Biochemist: Which surface does the binder cover on this target, the SsgA family sporulation/cell division regulator from Streptomyces bauhiniae?

The target sequence is: MHADRRTDEEEMPWPEGDILLDLTISLIVSGSRPMPLPARFIFDPRFPLAVVLEMPQADGSANRWSFGRDLLQAGLLRPSGEGDVRIWPPCRCSGRPHARILLRDAFASALLDVPVQPLWQWLQHTWRVVPRQEEARWSDRHITIEKLLSDS

The starting 68-residue minibinder is: MSDREAYRRAIQQLIDRLEAGEELSQLAIFIVLVQVPSKGYRKKIAKEAFKGGSREEQKARLRALLAE

Structure prediction before any mutation:
Amino acid sequence: MHADRRTDEEEMPWPEGDILLDLTISLIVSGSRPMPLPARFIFDPRFPLAVVLEMPQADGSANRWSFGRDLLQAGLLRPSGEGDVRIWPPCRCSGRPHARILLRDAFASALLDVPVQPLWQWLQHTWRVVPRQEEARWSDRHITIEKLLSDS
Amino acid sequence: MSDREAYRRAIQQLIDRLEAGEELSQLAIFIVLVQVPSKGYRKKIAKEAFKGGSREEQKARLRALLAE
């Protein structure tokens, strides 16, 4: 337990922006080579329960998927998730250092092959910025304030 | 496969989804278009795929692209 006066009662000096990972991932396609594409993982310390995966769309917009930070942590260690987002760690039998992420909506699914080492390193950085023990404290404070100021 | 063949296949995949009663969700369009190597062809399909209108109007526009 760390009651640091800087973290408990002041306006937190949040980073000015999101914590980002940019990398090349692959779309797994039946009967062909994996298709490389750019992707961005996004963590906003103000909403520490979630991460966002963003992939560019051909019209200049972005395909964005929000899911639990805990889901990503668990999925990088053992098969995890249900429904719209499922995650598997690298297969030890294959020796490939890539995790798999399945994204699904009502009409389509995409299986993504993601380099595990940079993703894991980025995710551990997010835990250093907002540790698990502090999620509820930061989330509750920021949700209340931000709801009144942004989307309410 | 040539760029033109990939372009035509992508258009047909979108038509097939519409014929099956599916809607062209952002993920569905994304999956189809990442498989088109040509930027110009991707933009051409996206322009028609993201236009509003009924399902029949979407299919008609996509079929017109195939006829070009």
């Amino acid at each position: 337990m760390h009651a640091d006066r800087r973290t408990d009662e002041e306006e937190m000096p949040w980073p000015e922006g999101d914590i980002l990972l940019d990398l090349t991932i692959s779309l797994i396609v039946s009967g062909s080579r994996p298709m490389p594409l750019p992707a961005r993982f996004i963590f906003d310390p103000r909403f520490p329960l979630a991460v966002v995966l963003e992939m560019p769309q051909a019209d200049g917009s972005a395909n964005r998927w929000s899911f639990g930070r805990d889901l990503l942590q668990a999925g990088l260690l053992r098969p995890s998730g249900e429904g719209d987002v499922r995650i598997w760690p690298p297969c030890r039998c294959s020796g490939r250092p890539h995790a798999r992420i399945l994204l699904r909506d009502a009409f389509a699914s995409a299986l993504l092959d993601v380099p595990v080492q940079p993703l894991w390193q980025w995710l551990q950085h997010t835990w250093r910025v907002v540790p698990r023990q502090e999620e509820a404290r930061w989330s509750d404070r920021h949700i209340t304030i931000e709801k009144l100021l942004s989307d309410s | 496969m040539s760029d033109r063949e990939a372009y035509r296949r992508a258009i047909q995949q979108l038509i097939d989804r519409l014929e099956a009663g599916e809607e062209l969700s952002q993920l569905a369009i994304f999956i189809v278009l990442v498989q088109v190597p040509s930027k110009g062809y991707r933009k051409k399909i996206a322009k028609e795929a993201f236009k509003g209108g009924s399902r029949e109007e979407q299919k008609a526009r996509l079929r017109a692209l195939l006829a070009e």

Structural biologist: It covers a largely hydrophobic patch of strands and the adjoining loops. Binder helix 2 lies on the strands, helix 3 meets the target's A58 and D59 loop, and the stretch before helix 2 meets the target's D105 and F107 loop. Every structure and outcome here comes from computed models of the complex, with nothing measured.

Biochemist: What does the first mutation, S25->T, do in the loop before helix 2?

Structural biologist: It is predicted to be advantageous. Threonine keeps serine's hydrogen bond to target D105 and also packs against that residue, probably through its extra methyl group. This design becomes the parent, the best so far and the base for the next step.

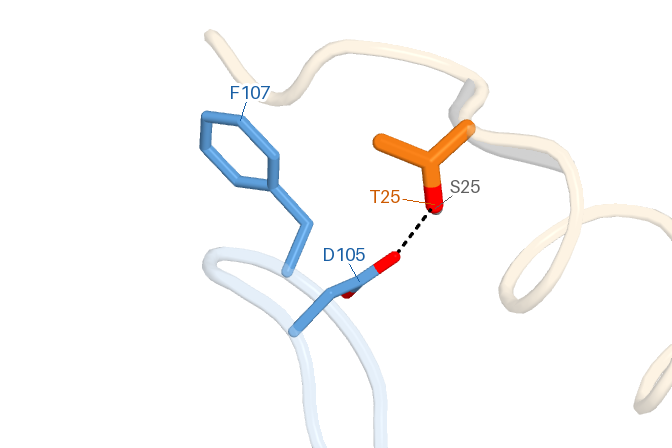
Binder S25->T beside target D105 and F107, with the old side chain gray, the new one orange and target residues blue. Here and below, any dashes link polar atoms that lie close in one sampled model; the text counts only contacts that most of the models share.

Biochemist: How about Q26->P with L27->Q, at the start of helix 2?

Structural biologist: The pair is predicted to be severely damaging, and no reliable complex emerges. In the parent, binder Q26 hydrogen-bonds to target Q57, while binder L27 nestles among target W65, R104, D105, A108 and S109. Proline removes a backbone donor and glutamine puts a polar group in that pocket, so either could be responsible.

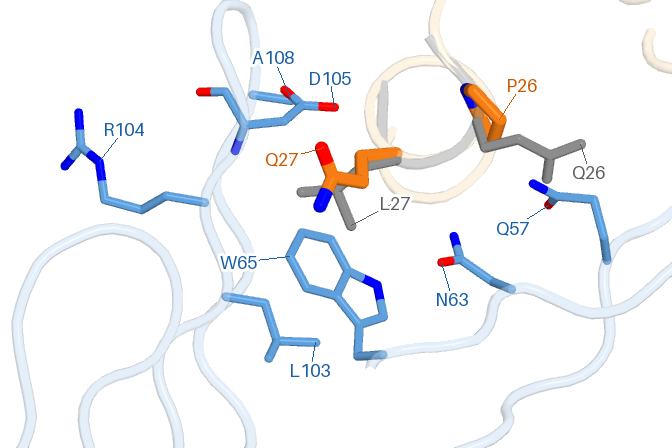
Binder Q26->P and L27->Q near target Q57, N63, W65 and D105.

Biochemist: And A28->T, one position along?

Structural biologist: That is predicted to be tolerated, with no real gain, so the parent stays. Alanine grazes target A108, and threonine brushes both F107 and A108. Binder T25 also picks up packing against target F107.

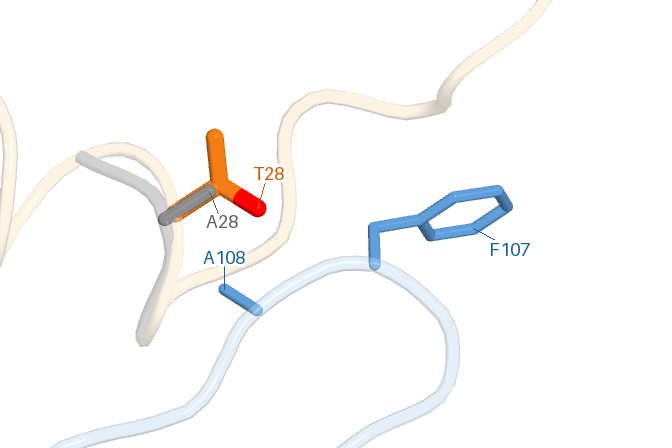
Binder A28->T beside target F107 and A108.

Biochemist: What comes of L27->F with I31->T, both in helix 2?

Structural biologist: Together they are predicted to be highly damaging, leaving the binder's placement uncertain. Phenylalanine may be too bulky for leucine's pocket beside target W65, and threonine offers less hydrophobic surface where isoleucine rests on target A110. This step cannot separate the two.

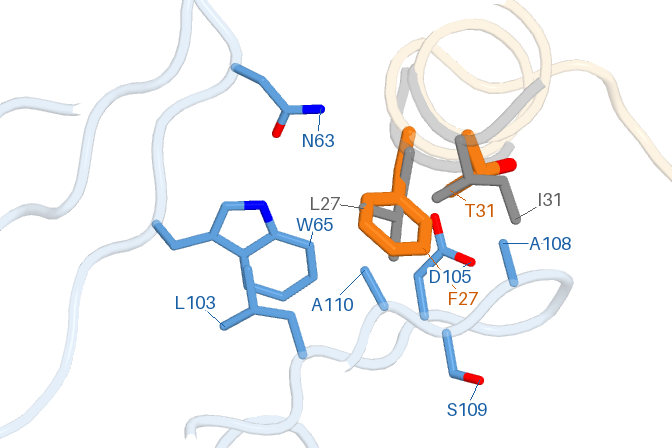
Binder L27->F and I31->T near target W65, L103, S109 and A110.

Biochemist: Suppose E22->D, F30->E and A46->R come together?

Structural biologist: The set is predicted to be severely damaging, without a dependable bound arrangement. Binder E22 normally lies against target F107, binder F30 against target L37, M55 and Q57, and binder A46 against target A58 and D59. Burying a charge at position 30 is a plausible cost, though shortening residue 22 or enlarging residue 46 could also matter.

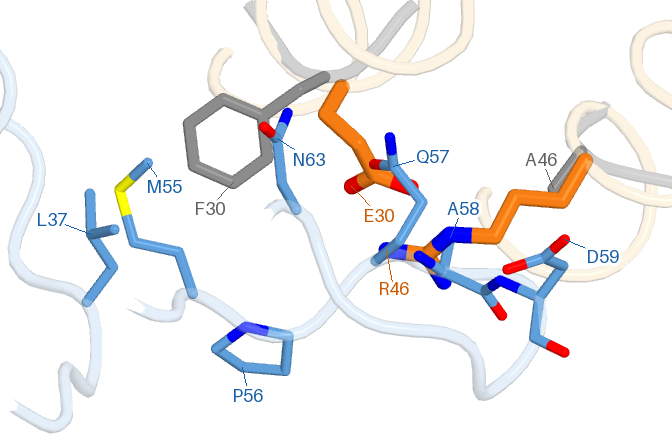
Binder F30->E and A46->R near target L37, M55, A58 and D59.

Biochemist: What about Q26->K and F30->L in helix 2, with K43->V in helix 3?

Structural biologist: This combination is predicted to be advantageous, and all three enter the parent. Binder K26 gives up glutamine's side-chain hydrogen bond to target Q57, but its backbone bonds to both Q57 and N63. Binder L30 still covers target L37 and M55, and position 43 only skims target A58 either way. Binder L27 gains packing with target L103 and A110, suggesting a better-seated helix, though no single mutation can take the credit.

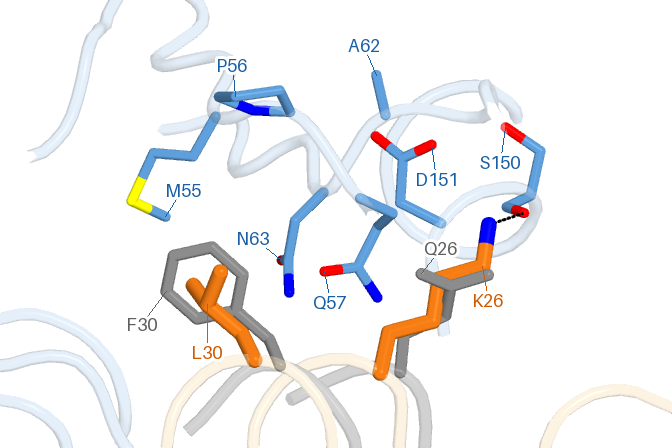
Binder Q26->K and F30->L near target M55, Q57, A62 and N63.

Biochemist: On that parent, how do S2->T, I11->V and A28->T fare?

Structural biologist: They are predicted to be strongly damaging, with no trustworthy complex. Binder S2 and I11 have no consistent target contact, and A28 only grazes target A108, so the contacts leave this unexplained.

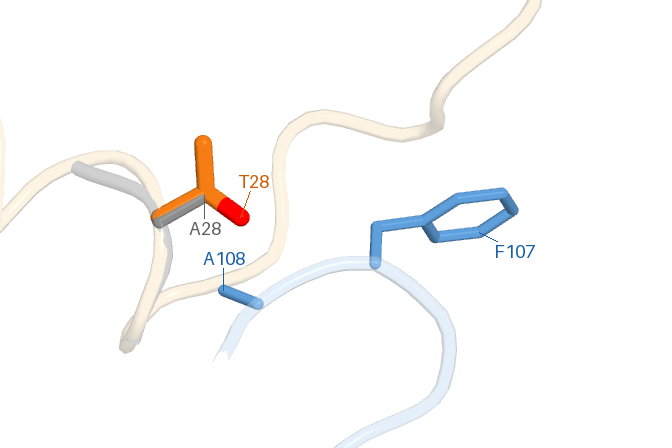
Binder A28->T with target F107 and A108.

Biochemist: And A28->T alone?

Structural biologist: It too is predicted to be strongly damaging, again leaving the binder without a clear placement. It could therefore account for the previous step. Since the earlier parent accepts it, its effect beside target A108 seems to depend on the surrounding sequence.

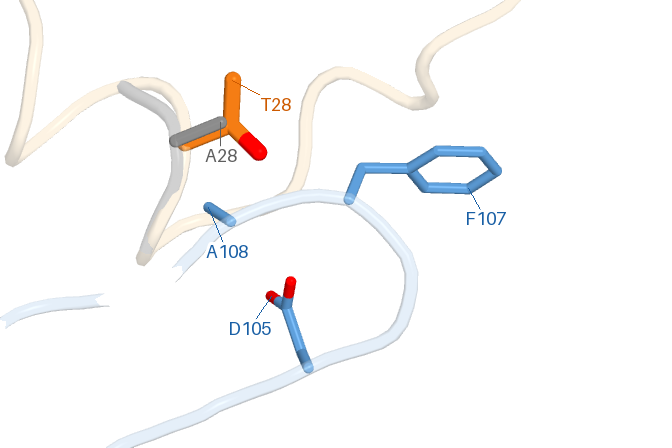
Binder A28->T near target D105, F107 and A108.

Biochemist: What happens with I11->V in helix 1 and L33->T in helix 2?

Structural biologist: The two are predicted to be advantageous and are carried forward. Binder position 11 still makes no lasting target contact, and threonine, like leucine, just brushes target A58. The contacts reveal neither the reason nor which mutation matters.

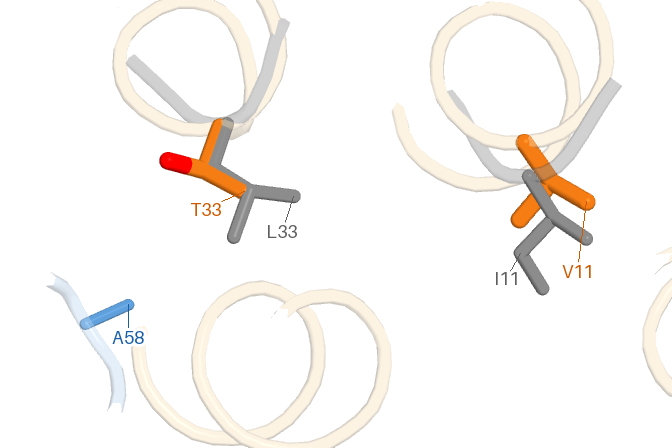
Binder I11->V and L33->T, shown with target A58.

Biochemist: How does K47->T in helix 3 do?

Structural biologist: It is predicted to be very damaging, and the model settles on no convincing complex. The lysine makes only glancing contact with target D59. Losing a positive charge near that acid might contribute, but so light a contact hardly explains the size of the effect.

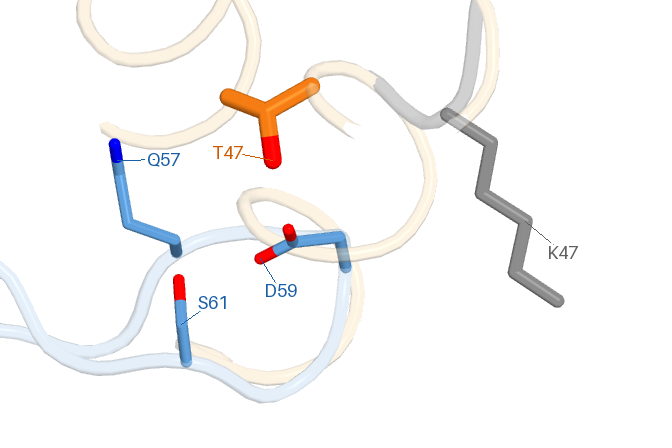
Binder K47->T near target Q57, D59 and S61.

Biochemist: What does A28->T do now that the parent carries V11 and T33?

Structural biologist: Here it is predicted to be damaging, though less drastically than last time. Threonine skims target F107 as well as A108, while binder L30 loses the packing it has against target N63 in this parent. That may reflect a small shift of helix 2.

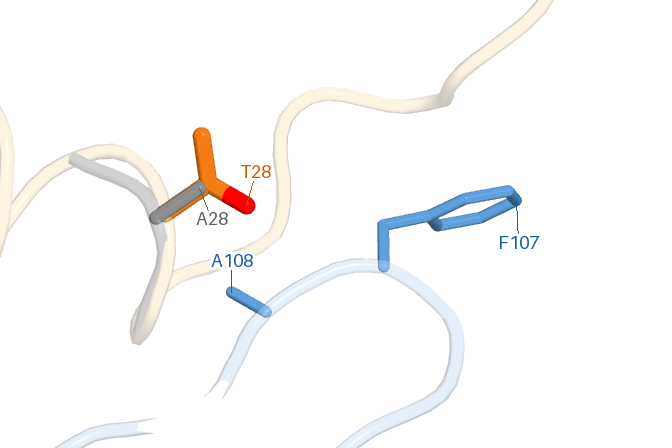
Binder A28->T next to target F107 and A108.

Biochemist: And a more hydrophobic residue there, A28->I?

Structural biologist: Isoleucine is also predicted to be damaging. It packs properly against target A108, but binder R17 loses its hydrogen bond to the target F107 backbone, binder L27 loses target L103, and binder L30 loses target N63. The added bulk apparently gains a local contact at the expense of the wider fit.

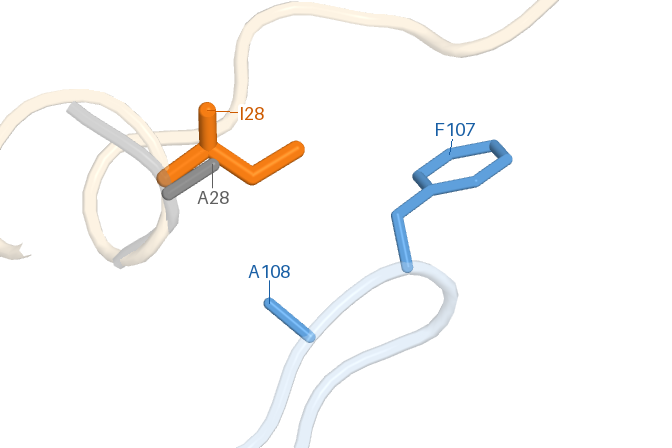
Binder A28->I beside target F107 and A108.

Biochemist: What about E23->D, in the loop before helix 2?

Structural biologist: That mutation is predicted to be severely damaging, with no credible bound position. Binder E23 lies against target F107. Aspartate keeps the charge but is one methylene shorter, so reach and packing surface are probably what count.

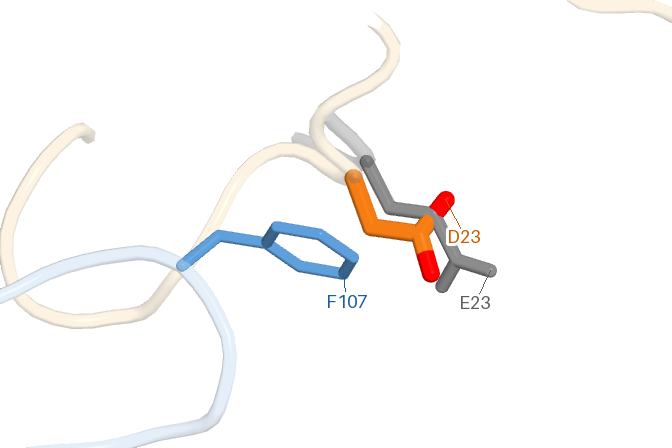
Binder E23->D beside target F107.

Biochemist: How does A28->T behave alongside F50->A in helix 3?

Structural biologist: The pair is predicted to be tolerated, about level with the parent, which is retained. Binder F50 rests on target Q57 and D59, whereas alanine scarcely reaches D59, and binder K47 now packs there. Binder T28 again skims target F107 and A108, while binder L27 and L30 lose target L103 and N63, respectively. Since A28->T alone harms this parent, F50->A appears to offset it.

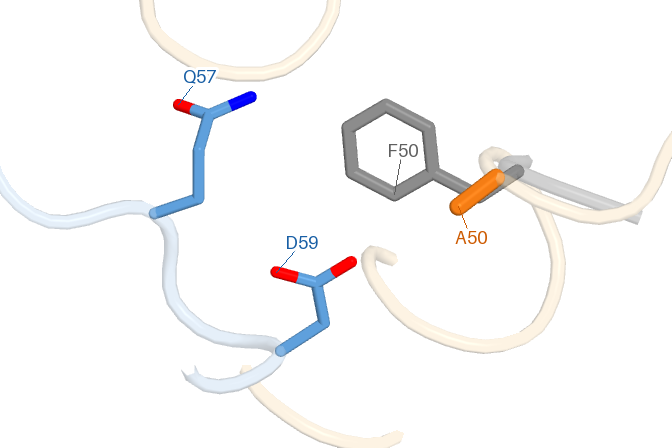
Binder F50->A near target Q57 and D59.

Biochemist: And Y41->D, K47->T and E68->Q together?

Structural biologist: They are predicted to be tolerated, but bring no gain and are not kept. Binder positions 41 and 68 have no regular target contact before or after, and T47 grazes target D59 as lysine does. So that lysine is not indispensable, although the contacts do not show how the other mutations compensate.

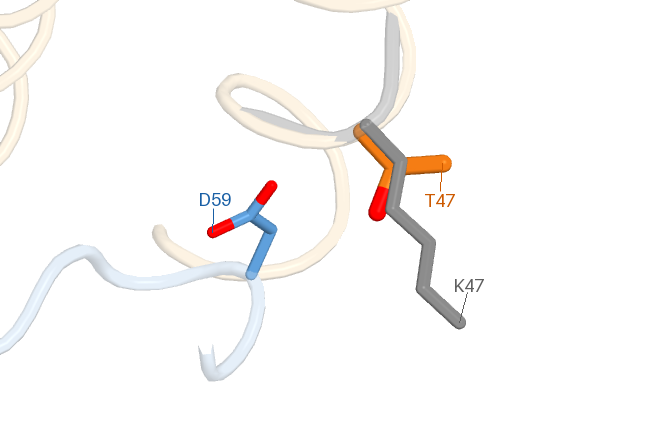
Binder K47->T beside target D59.

Biochemist: What results from Q13->E, A28->T and K47->T?

Structural biologist: This step is predicted to be highly damaging, yielding no reliable complex. Binder Q13 has no persistent target contact, while A28 and K47 lightly touch target A108 and D59, respectively. Each threonine mutation harms this parent alone, so Q13->E need not be at fault.

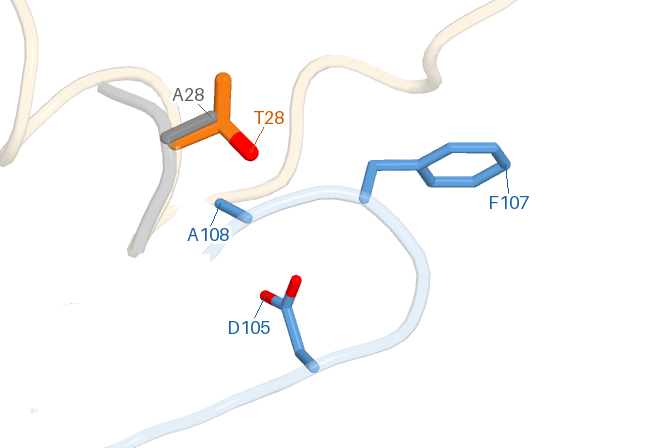
Binder A28->T with target D105, F107 and A108.

Biochemist: Which design comes out best overall?

Structural biologist: The one carrying I11->V, S25->T, Q26->K, F30->L, L33->T and K43->V. It is predicted to bind far better than the start, with a confidently modelled interface.

Its sequence is: MSDREAYRRAVQQLIDRLEAGEELTKLAILIVTVQVPSKGYRVKIAKEAFKGGSREEQKARLRALLAE

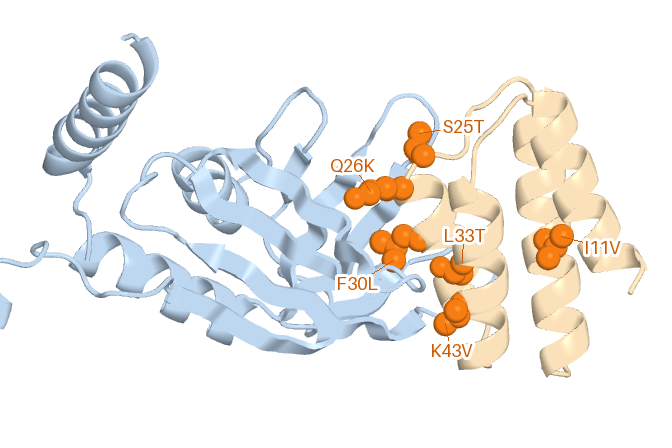
The whole final complex, with the target pale blue, the binder pale orange and side chains that differ from the start as orange spheres.

Biochemist: So what does this target want from a binder?

Structural biologist: The predictions favor an aliphatic face on helix 2. Binder L27 fills the pocket by target W65 and L103, binder L30 covers target L37 and M55, binder I31 meets target A110, and binder V34 meets the target's own L27. Binder K26 adds backbone hydrogen bonds to target Q57 and N63, and a side-chain bond to the target A62 backbone.

Around target F107, they favor binder R17 bonding to the backbone and glutamates 22 and 23 packing against the residue, with threonine at binder 25 both bonding to and packing against target D105. On helix 3, binder A46 and F50 cover target Q57 to D59, though the aromatic ring is dispensable in one combination.

They disfavor shortening binder E23, and the combinations that put proline at 26, glutamine or phenylalanine at 27, or a charge at 30. Alanine at 28 and lysine at 47 are the safer choices, because replacing even these lightly touching residues ranges from tolerated to severely damaging, depending on the rest of the binder.